# Side-chain review of a nanobody against a Sphingomonas ribbon-helix-helix protein

A lone tryptophan stands out among the many alanines of a mostly helical site on the target, a putative DNA-binding ribbon-helix-helix protein from Sphingomonas. Every structure described here, like every rise, fall or tie in binding, is a computational estimate and not a measurement.

Target sequence: MTLEPPPGGFRGPVKRSITIAGHQTSISLEPVFWQALEAQAAARALPLSALVAAIDHARITKDDSPNLASAIRTWLFVERP

Starting nanobody: QWQLVESGGGLVQAGGSLRLSCTASGFLVSNFPMGWYRQTAGNEREWVAFIFKAGDTIYADSVKGRFTISRDNAKNTVYLQMNSLKPEDTAVYYCAAFNISRGRLRFYWGQGTPVTVSS

This is the structural model for those sequences.
């Protein structure tokens, strides 16, 4: 069995700055995750920063909070159809 | 249960001002992103302004410099001050809140308050 790469190939993370809670936060995500995140924001009629802020809020729990990039990837995977 | 009640809409002449209010119950407006949306006939709702937990704000390009979102935490209320109104600002305005609970993004809406801007 041979795995086929995703559309556009396997690509490393791309760094973007997003303003969250009044601070510029640097986030590194692979292009497929940036595309999925933008699609979710568009589908929900949300600015990208508002969706990221909601994920950031939801990830902060009492114990082992993952970093923001990990929380975004996890949320996108769970929210897949 | 989260509820949002908008008020303050009405008829106003171009160049005029109007202030919309949104009172929340079931949650504190200081703890979640709060936004204003608007909807014109035949179109989808579009976001206009957001205020975040820390008090920072963002605006759609079409309203920057004219509209101001703010909140009064003691009254659990979010406001939209709309200045220099144009006929294209005519829409039903909705207050919105959202969160992510158990991995699911959920929106909460008011019933909307109509704004008409006449020439």
């Amino acid at each position: 069995m041979t795995l086929e790469p995703p559309p556009g190939g396997f690509r490393g993370p791309v760094k973007r700055s997003i303003t969250i809670a009044g601070h510029q936060t640097s986030i590194s995500l692979e292009p497929v995750f940036w595309q999925a995140l933008e699609a979710q924001a568009a589908a929900r009629a949300l600015p990208l920063s508002a969706l990221v802020a909601a994920i950031d809020h939801a990830r902060i729990t009492k114990d082992d909070s993952p970093n923001l990039a990990s929380a975004i990837r996890t949320w996108l995977f769970v929210e897949r159809p | 249960q989260w509820q949002l009640v908008e008020s303050g809409g009405g008829l106003v002449q171009a160049g005029g001002s109007l202030r919309l209010s949104c009172t929340a119950s079931g949650f504190l407006v200081s703890n979640f992103p709060m936004g204003w949306y608007r909807q014109t006939a035949g179109n989808e709702r579009e976001w206009v302004a957001f205020i975040f937990k820390a008090g920072d704000t963002i605006y759609a390009d079409s309203v920057k410099g004219r509209f101001t979102i703010s909140r009064d935490n003691a009254k659990n209320t979010v406001y939209l001050q709309m200045n220099s109104l144009k006929p294209e600002d005519t829409a039903v305005y909705y207050c919105a809140a959202f969160n992510i609970s158990r991995g699911r993004l959920r929106f909460y809406w008011g019933q909307g308050t109509p704004v008409t801007v006449s020439s």

Residues are numbered sequentially along each chain, without an antibody numbering scheme. Each mutant is built on the baseline, the best design up to that point, and compared with it.

## 1. Histidine in place of Pro33

The binder's Pro33, in CDR1, has no steady contact with the target. Owing to histidine in its place, the complex is predicted to strengthen, and this mutant becomes the baseline.

His33 rests against the target's Ala54 and His57, so the larger ring probably reaches helix surface that proline leaves uncovered. In CDR2, Asp56 moves its hydrogen bond from the backbone of target Gly22 to that of Ala21, and the binder's own Ala54 loses contact with that alanine.

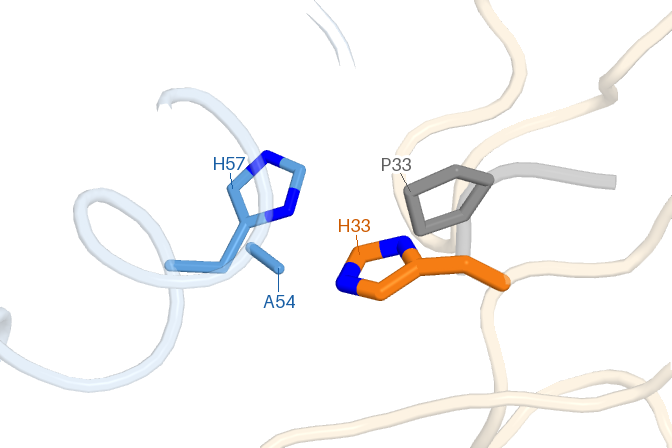
Histidine (orange) in place of Pro33 (gray), with the target's Ala54 and His57 in blue. The close-ups each come from a single predicted structure, whose polar contacts are dashed; the text counts only contacts that most of the models share.

## 2. Asparagine in place of Gly103, tyrosine in place of Arg104

In CDR3, the Gly103 backbone hydrogen-bonds to target Trp75, while Arg104 forms a salt bridge with target Glu79 and a hydrogen bond to the Val78 backbone. The two substitutions weaken predicted binding to the target.

Asn103 keeps the backbone bond and meets target Val78, but Tyr104 only grazes Glu79. Losing the charge pair is a plausible cause, although neither substitution is tested alone.

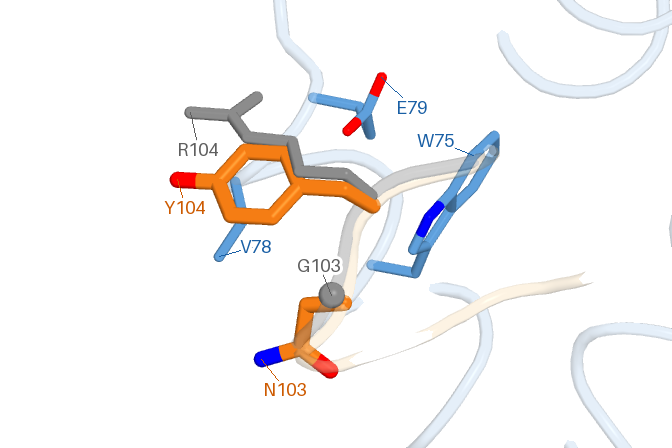
Asparagine and tyrosine in place of Gly103 and Arg104, with target Trp75, Val78 and Glu79.

## 3. Histidine in place of Phe52

Phe52, in CDR2, lies across the target's Ala50 and Ala53. The histidine mutant's computed affinity for the target decreases sharply.

No reliable bound structure emerges. Alanine side chains offer a polar ring no hydrogen-bonding partner, which may explain why histidine cannot stand in for phenylalanine.

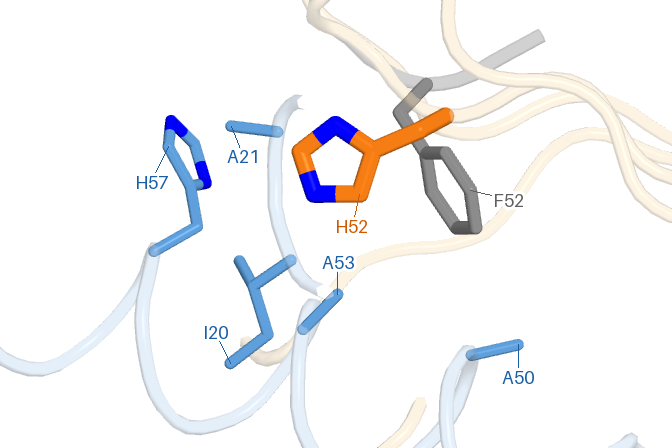
Histidine in place of Phe52, with target Ile20, Ala21, Ala50, Ala53 and His57.

## 4. Proline in place of Phe98

Phe98, in CDR3, sits against target Leu46 and Ala54. Judged against the baseline, the proline mutant's modelled hold on the target is far looser.

Its position on the target is uncertain. Proline removes both the aromatic ring and a backbone hydrogen-bond donor, so it may distort the base of CDR3 as well as leave a gap.

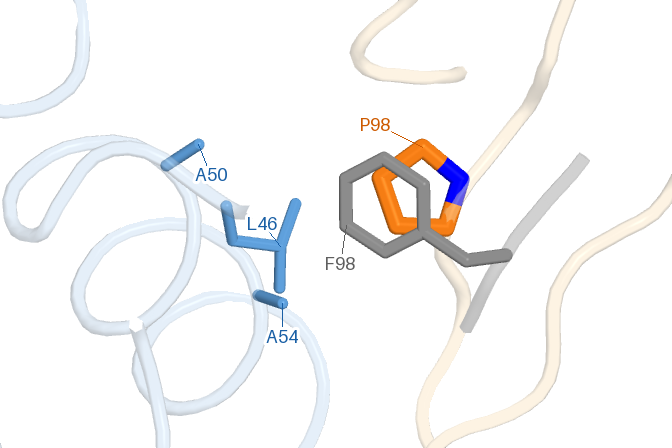
Proline in place of Phe98, with target Leu46, Ala50 and Ala54.

## 5. Leucine in place of both Ile58 and Asn99

Ile58, in CDR2, touches target Pro47, whereas Asn99, in CDR3, has no lasting contact. The pair of substitutions is a predicted gain for binding, and both enter the baseline.

Leu58 touches the same proline, and Leu99 still has no steady partner on the target. The contacts do not explain the gain or show which leucine supplies it.

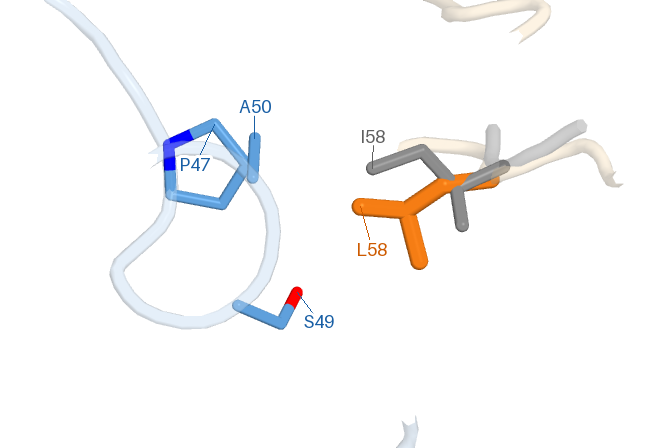
Leucine in place of Ile58, with target Pro47, Ser49 and Ala50.

## 6. Isoleucine in place of Lys53

Lys53, in CDR2, leans on target His57 and hydrogen-bonds to it. With isoleucine there, the modelled complex strengthens, and the substitution is carried forward.

Ile53 keeps the packing without the hydrogen bond. An exposed bond competes with water and is often worth little, so an uncharged side chain with a good packing surface may suit the histidine ring better than flexible lysine.

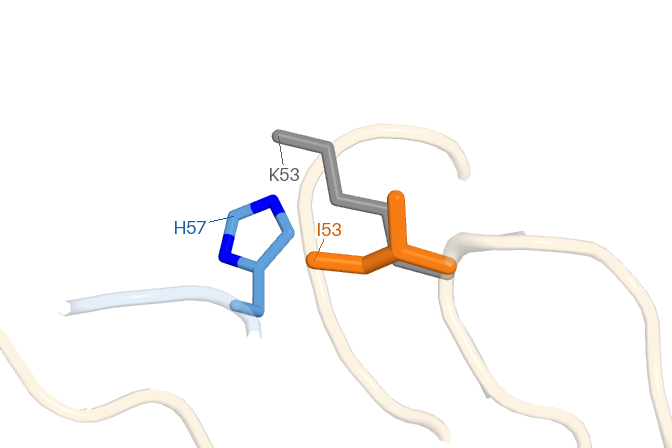
Isoleucine in place of Lys53, beside target His57.

## 7. Tryptophan in place of Phe50

Phe50, in CDR2, covers target Leu46, Pro47 and Ala50, where a loop enters a helix. Tryptophan in its place greatly weakens predicted binding.

The mutant cannot be placed on the target with confidence. The likely difficulty is size, since the double ring needs more room than this junction seems to offer.

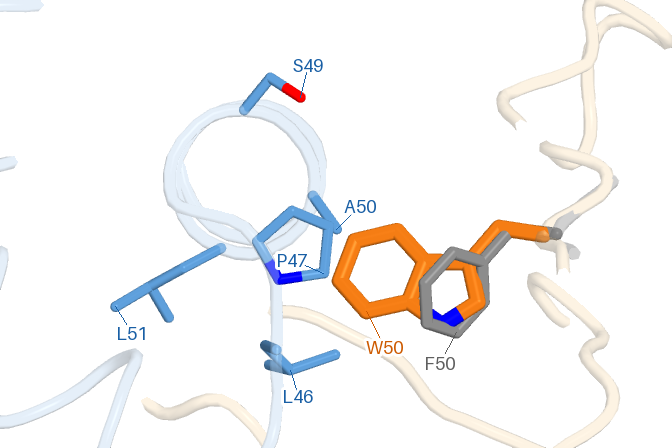
Tryptophan in place of Phe50, laid onto the earlier design's pose, with target Leu46, Pro47, Ser49, Ala50 and Leu51.

## 8. Phenylalanine in place of His33, leucine in place of Phe52

His33 of CDR1 meets target Ala54 and His57, and Phe52 of CDR2 meets target Ala50 and Ala53. The double mutant's expected affinity decreases.

Phe33 keeps the histidine's partners and adds target Ala53, which Leu52 no longer reaches. The binder's Phe50 also slips off target Ala50. Leucine may cover the alanines less well than a flat ring, but the two effects cannot be separated.

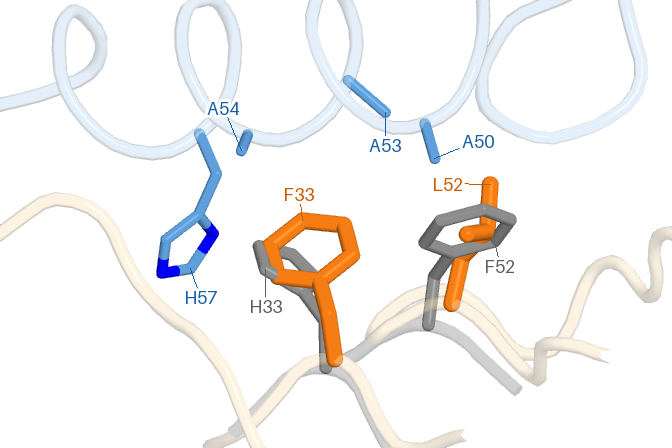
Phenylalanine and leucine in place of His33 and Phe52, with target Ala50, Ala53, Ala54 and His57.

## 9. Methionine in place of Phe50, lysine in place of Arg104

The binder's Phe50 contacts target Leu46, Pro47 and Ala50, and its Arg104 pairs with target Glu79. Judged against the baseline, this mutant's predicted hold is neither appreciably firmer nor looser, and neither substitution is kept.

Met50 reaches the same residues and Lys104 preserves the salt bridge, although the binder's Phe98 loses target Ala54. Each replacement appears to retain the relevant chemistry: a nonpolar chain of similar bulk, and a positive charge.

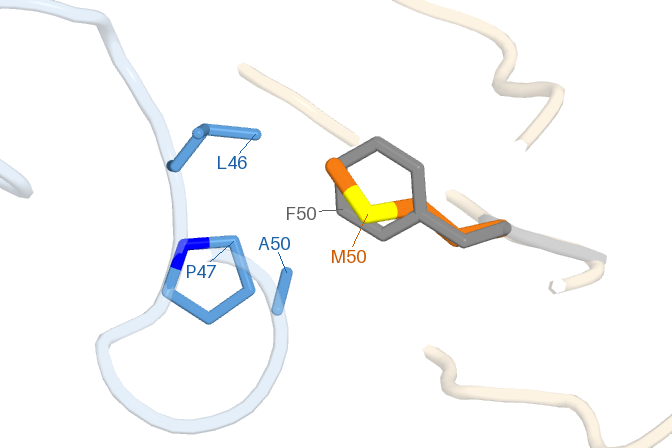
Methionine in place of Phe50, with target Leu46, Pro47 and Ala50.

## 10. Tryptophan in place of Leu105

Leu105, in CDR3, lies along target Arg44 and hydrogen-bonds to it through its own backbone. Tryptophan here is a computed loss for binding.

Trp105 spreads over target Arg44, Leu46, Leu51 and Ala54, yet the backbone bond disappears and the binder's Phe107 comes away from Arg44 and Leu46. The large ring seems to win its contacts at a neighbour's expense.

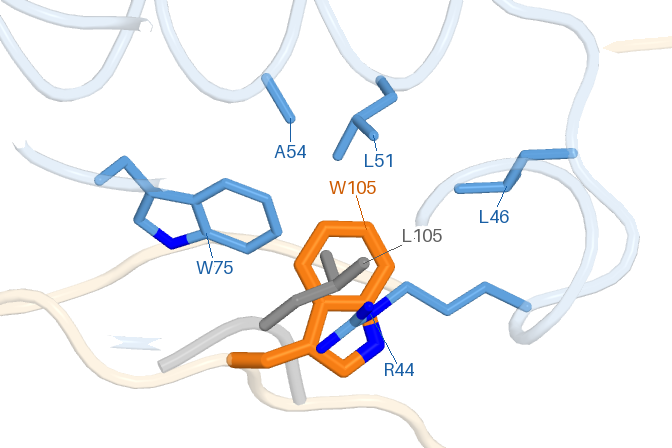
Tryptophan in place of Leu105, with target Arg44, Leu46, Leu51, Ala54 and Trp75.

## 11. Threonine in place of Phe52

The baseline's Phe52 spans target Ala50 and Ala53. Owing to threonine in its place, the complex is predicted to weaken markedly.

Thr52 merely brushes target Ala53, and the binder's Leu58 shifts from target Pro47 to Ala50. Threonine is probably too short and polar, consistent with the histidine and leucine mutants in suggesting a need for a broad nonpolar face.

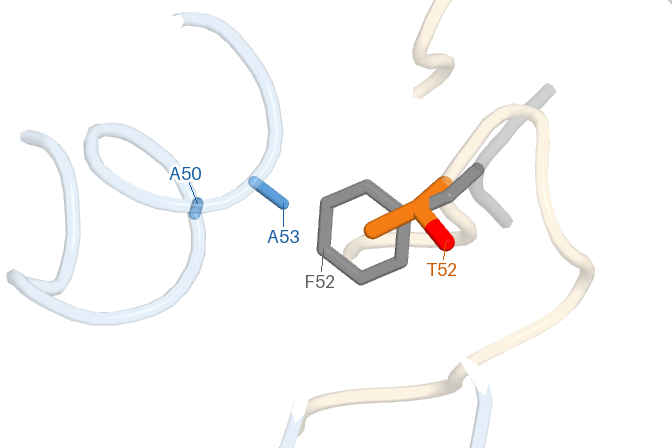
Threonine in place of Phe52, with target Ala50 and Ala53.

## 12. Tyrosine in place of Ile100

Ile100, in CDR3, nestles among target Ala54, Ile55, Ala58 and Trp75. Tyrosine in its place severely weakens modelled binding.

Tyr100 retains only Ala58 and Trp75, and the binder's Gly103 loses its backbone bond to that tryptophan. The rigid, hydroxyl-tipped ring probably fits this nonpolar pocket poorly and displaces the loop.

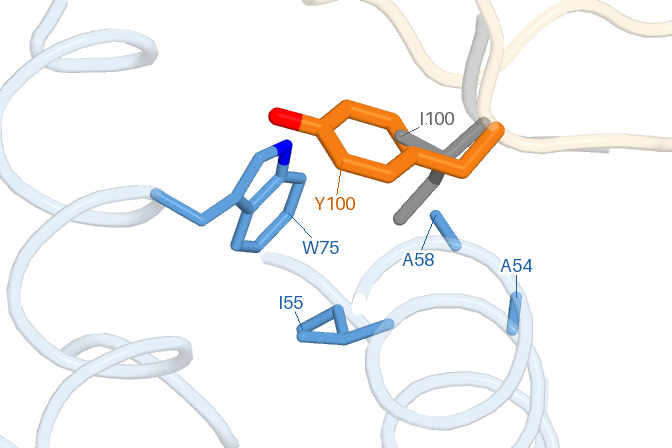
Tyrosine in place of Ile100, with target Ala54, Ile55, Ala58 and Trp75.

## 13. Glutamine in place of Asp56, leucine in place of Phe98

Asp56, in CDR2, touches target Ala21 and hydrogen-bonds to its backbone, while Phe98, in CDR3, contacts target Leu46 and Ala54. This mutant's predicted affinity falls steeply.

Gln56 rests on target Gly22 without that bond. Leu98 keeps the old partners and adds target Ala50, but CDR1 rearranges: His33 leaves target Ala54 and His57 for Ala53, and the backbone of binder Asn31 bonds to His57. The binder may be seated less favorably, through either substitution or both.

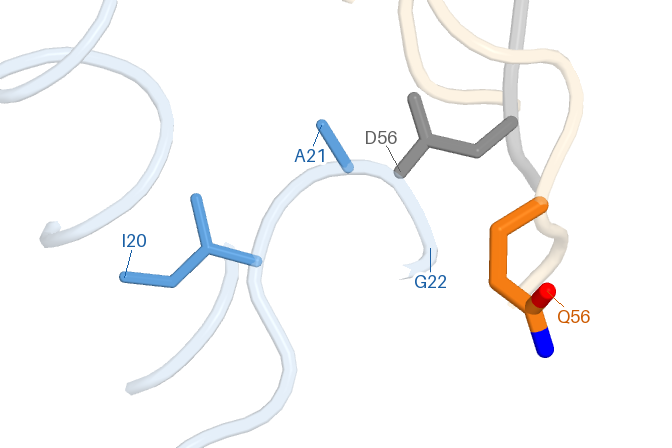
Glutamine in place of Asp56, with target Ile20, Ala21 and Gly22.

## 14. Arginine in place of Phe50

The binder's Phe50 faces target Leu46, Pro47 and Ala50. Compared with the baseline, the arginine mutant's computed hold is much looser.

There is no dependable structure to inspect. Arginine would presumably bury a charge against nonpolar side chains, a cost that neither phenylalanine nor methionine pays.

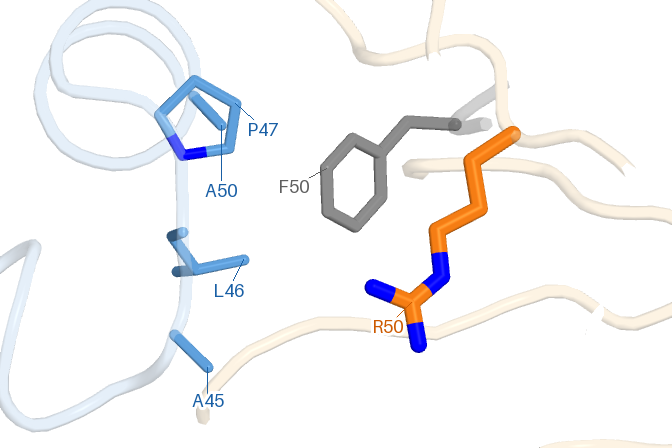
Arginine in place of Phe50, with target Ala45, Leu46, Pro47 and Ala50.

## 15. Tyrosine in place of Ile53, methionine in place of Ile100

The binder's Ile53 adjoins target His57, and its Ile100 occupies the pocket of target Ala54, Ile55, Ala58 and Trp75. Together the substitutions are predicted to be roughly binding-neutral, so the baseline stands.

Tyr53 and Met100 each keep their predecessor's partners, methionine probably by flexing to fit. Elsewhere, binder His33 and Asp56 gain hydrogen bonds to target His57 and the Gly22 backbone, respectively, while binder Phe107 loses target Arg44.

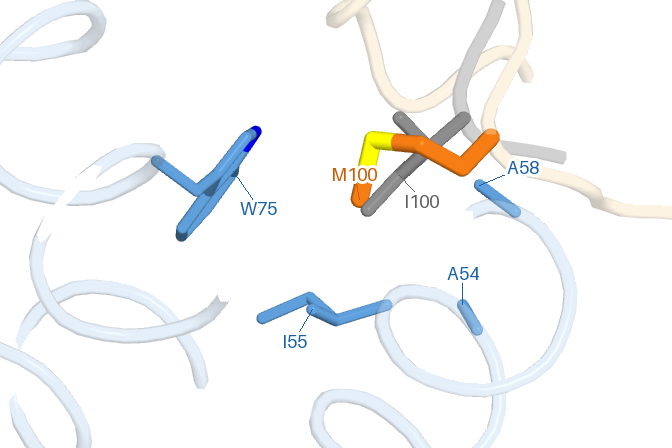
Methionine in place of Ile100, with target Ala54, Ile55, Ala58 and Trp75.

## 16. Glycine in place of Ile100

The binder's Ile100 bridges target Trp75 and the helix bearing Ala54, Ile55 and Ala58. Owing to glycine in its place, the modelled complex weakens greatly.

No trustworthy arrangement of the two proteins is found. Removing the side chain likely empties the pocket and may also make CDR3 more mobile.

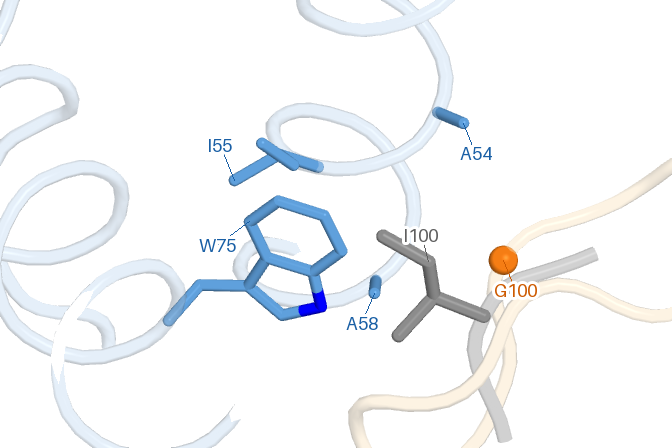
Glycine in place of Ile100, with target Ala54, Ile55, Ala58 and Trp75.

## The resulting design

The best design overall is mutant 6, with histidine in place of Pro33, isoleucine in place of Lys53, and leucine in place of both Ile58 and Asn99. Its predicted binding is far better than that of the starting nanobody, and its interface is modelled with confidence.

Final sequence: QWQLVESGGGLVQAGGSLRLSCTASGFLVSNFHMGWYRQTAGNEREWVAFIFIAGDTLYADSVKGRFTISRDNAKNTVYLQMNSLKPEDTAVYYCAAFLISRGRLRFYWGQGTPVTVSS

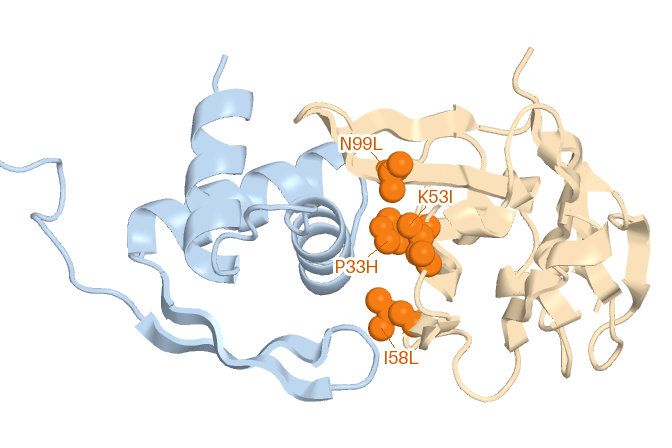
The whole final complex, with the target pale blue, the binder pale orange and the side chains that differ from the start as orange spheres.

## What this target wants

The predictions favor a closely fitted nonpolar core at binder positions 50, 52, 98 and 100, covering the target from Leu46 and Pro47 along the alanine-rich helix to Trp75. Phenylalanine is the preferred residue tried at 52 and 98. Position 50 suits phenylalanine and position 100 isoleucine, with methionine tolerated at each within a double mutant. The framework's Tyr37 and Trp47 contact target Ala45 and Pro47 but remain untested.

Around that core, the predictions favor histidine at 33 and an uncharged packing residue at 53, both against target His57, along with the leucine pair at 58 and 99. A positive charge at 104, facing target Glu79, appears worth keeping, as do the CDR3 backbone bonds to target Arg44 and Trp75. They disfavor polar or charged residues, glycine and proline where tried in the core, and oversized rings at 50, 100 and 105, even when such a ring touches more of the target.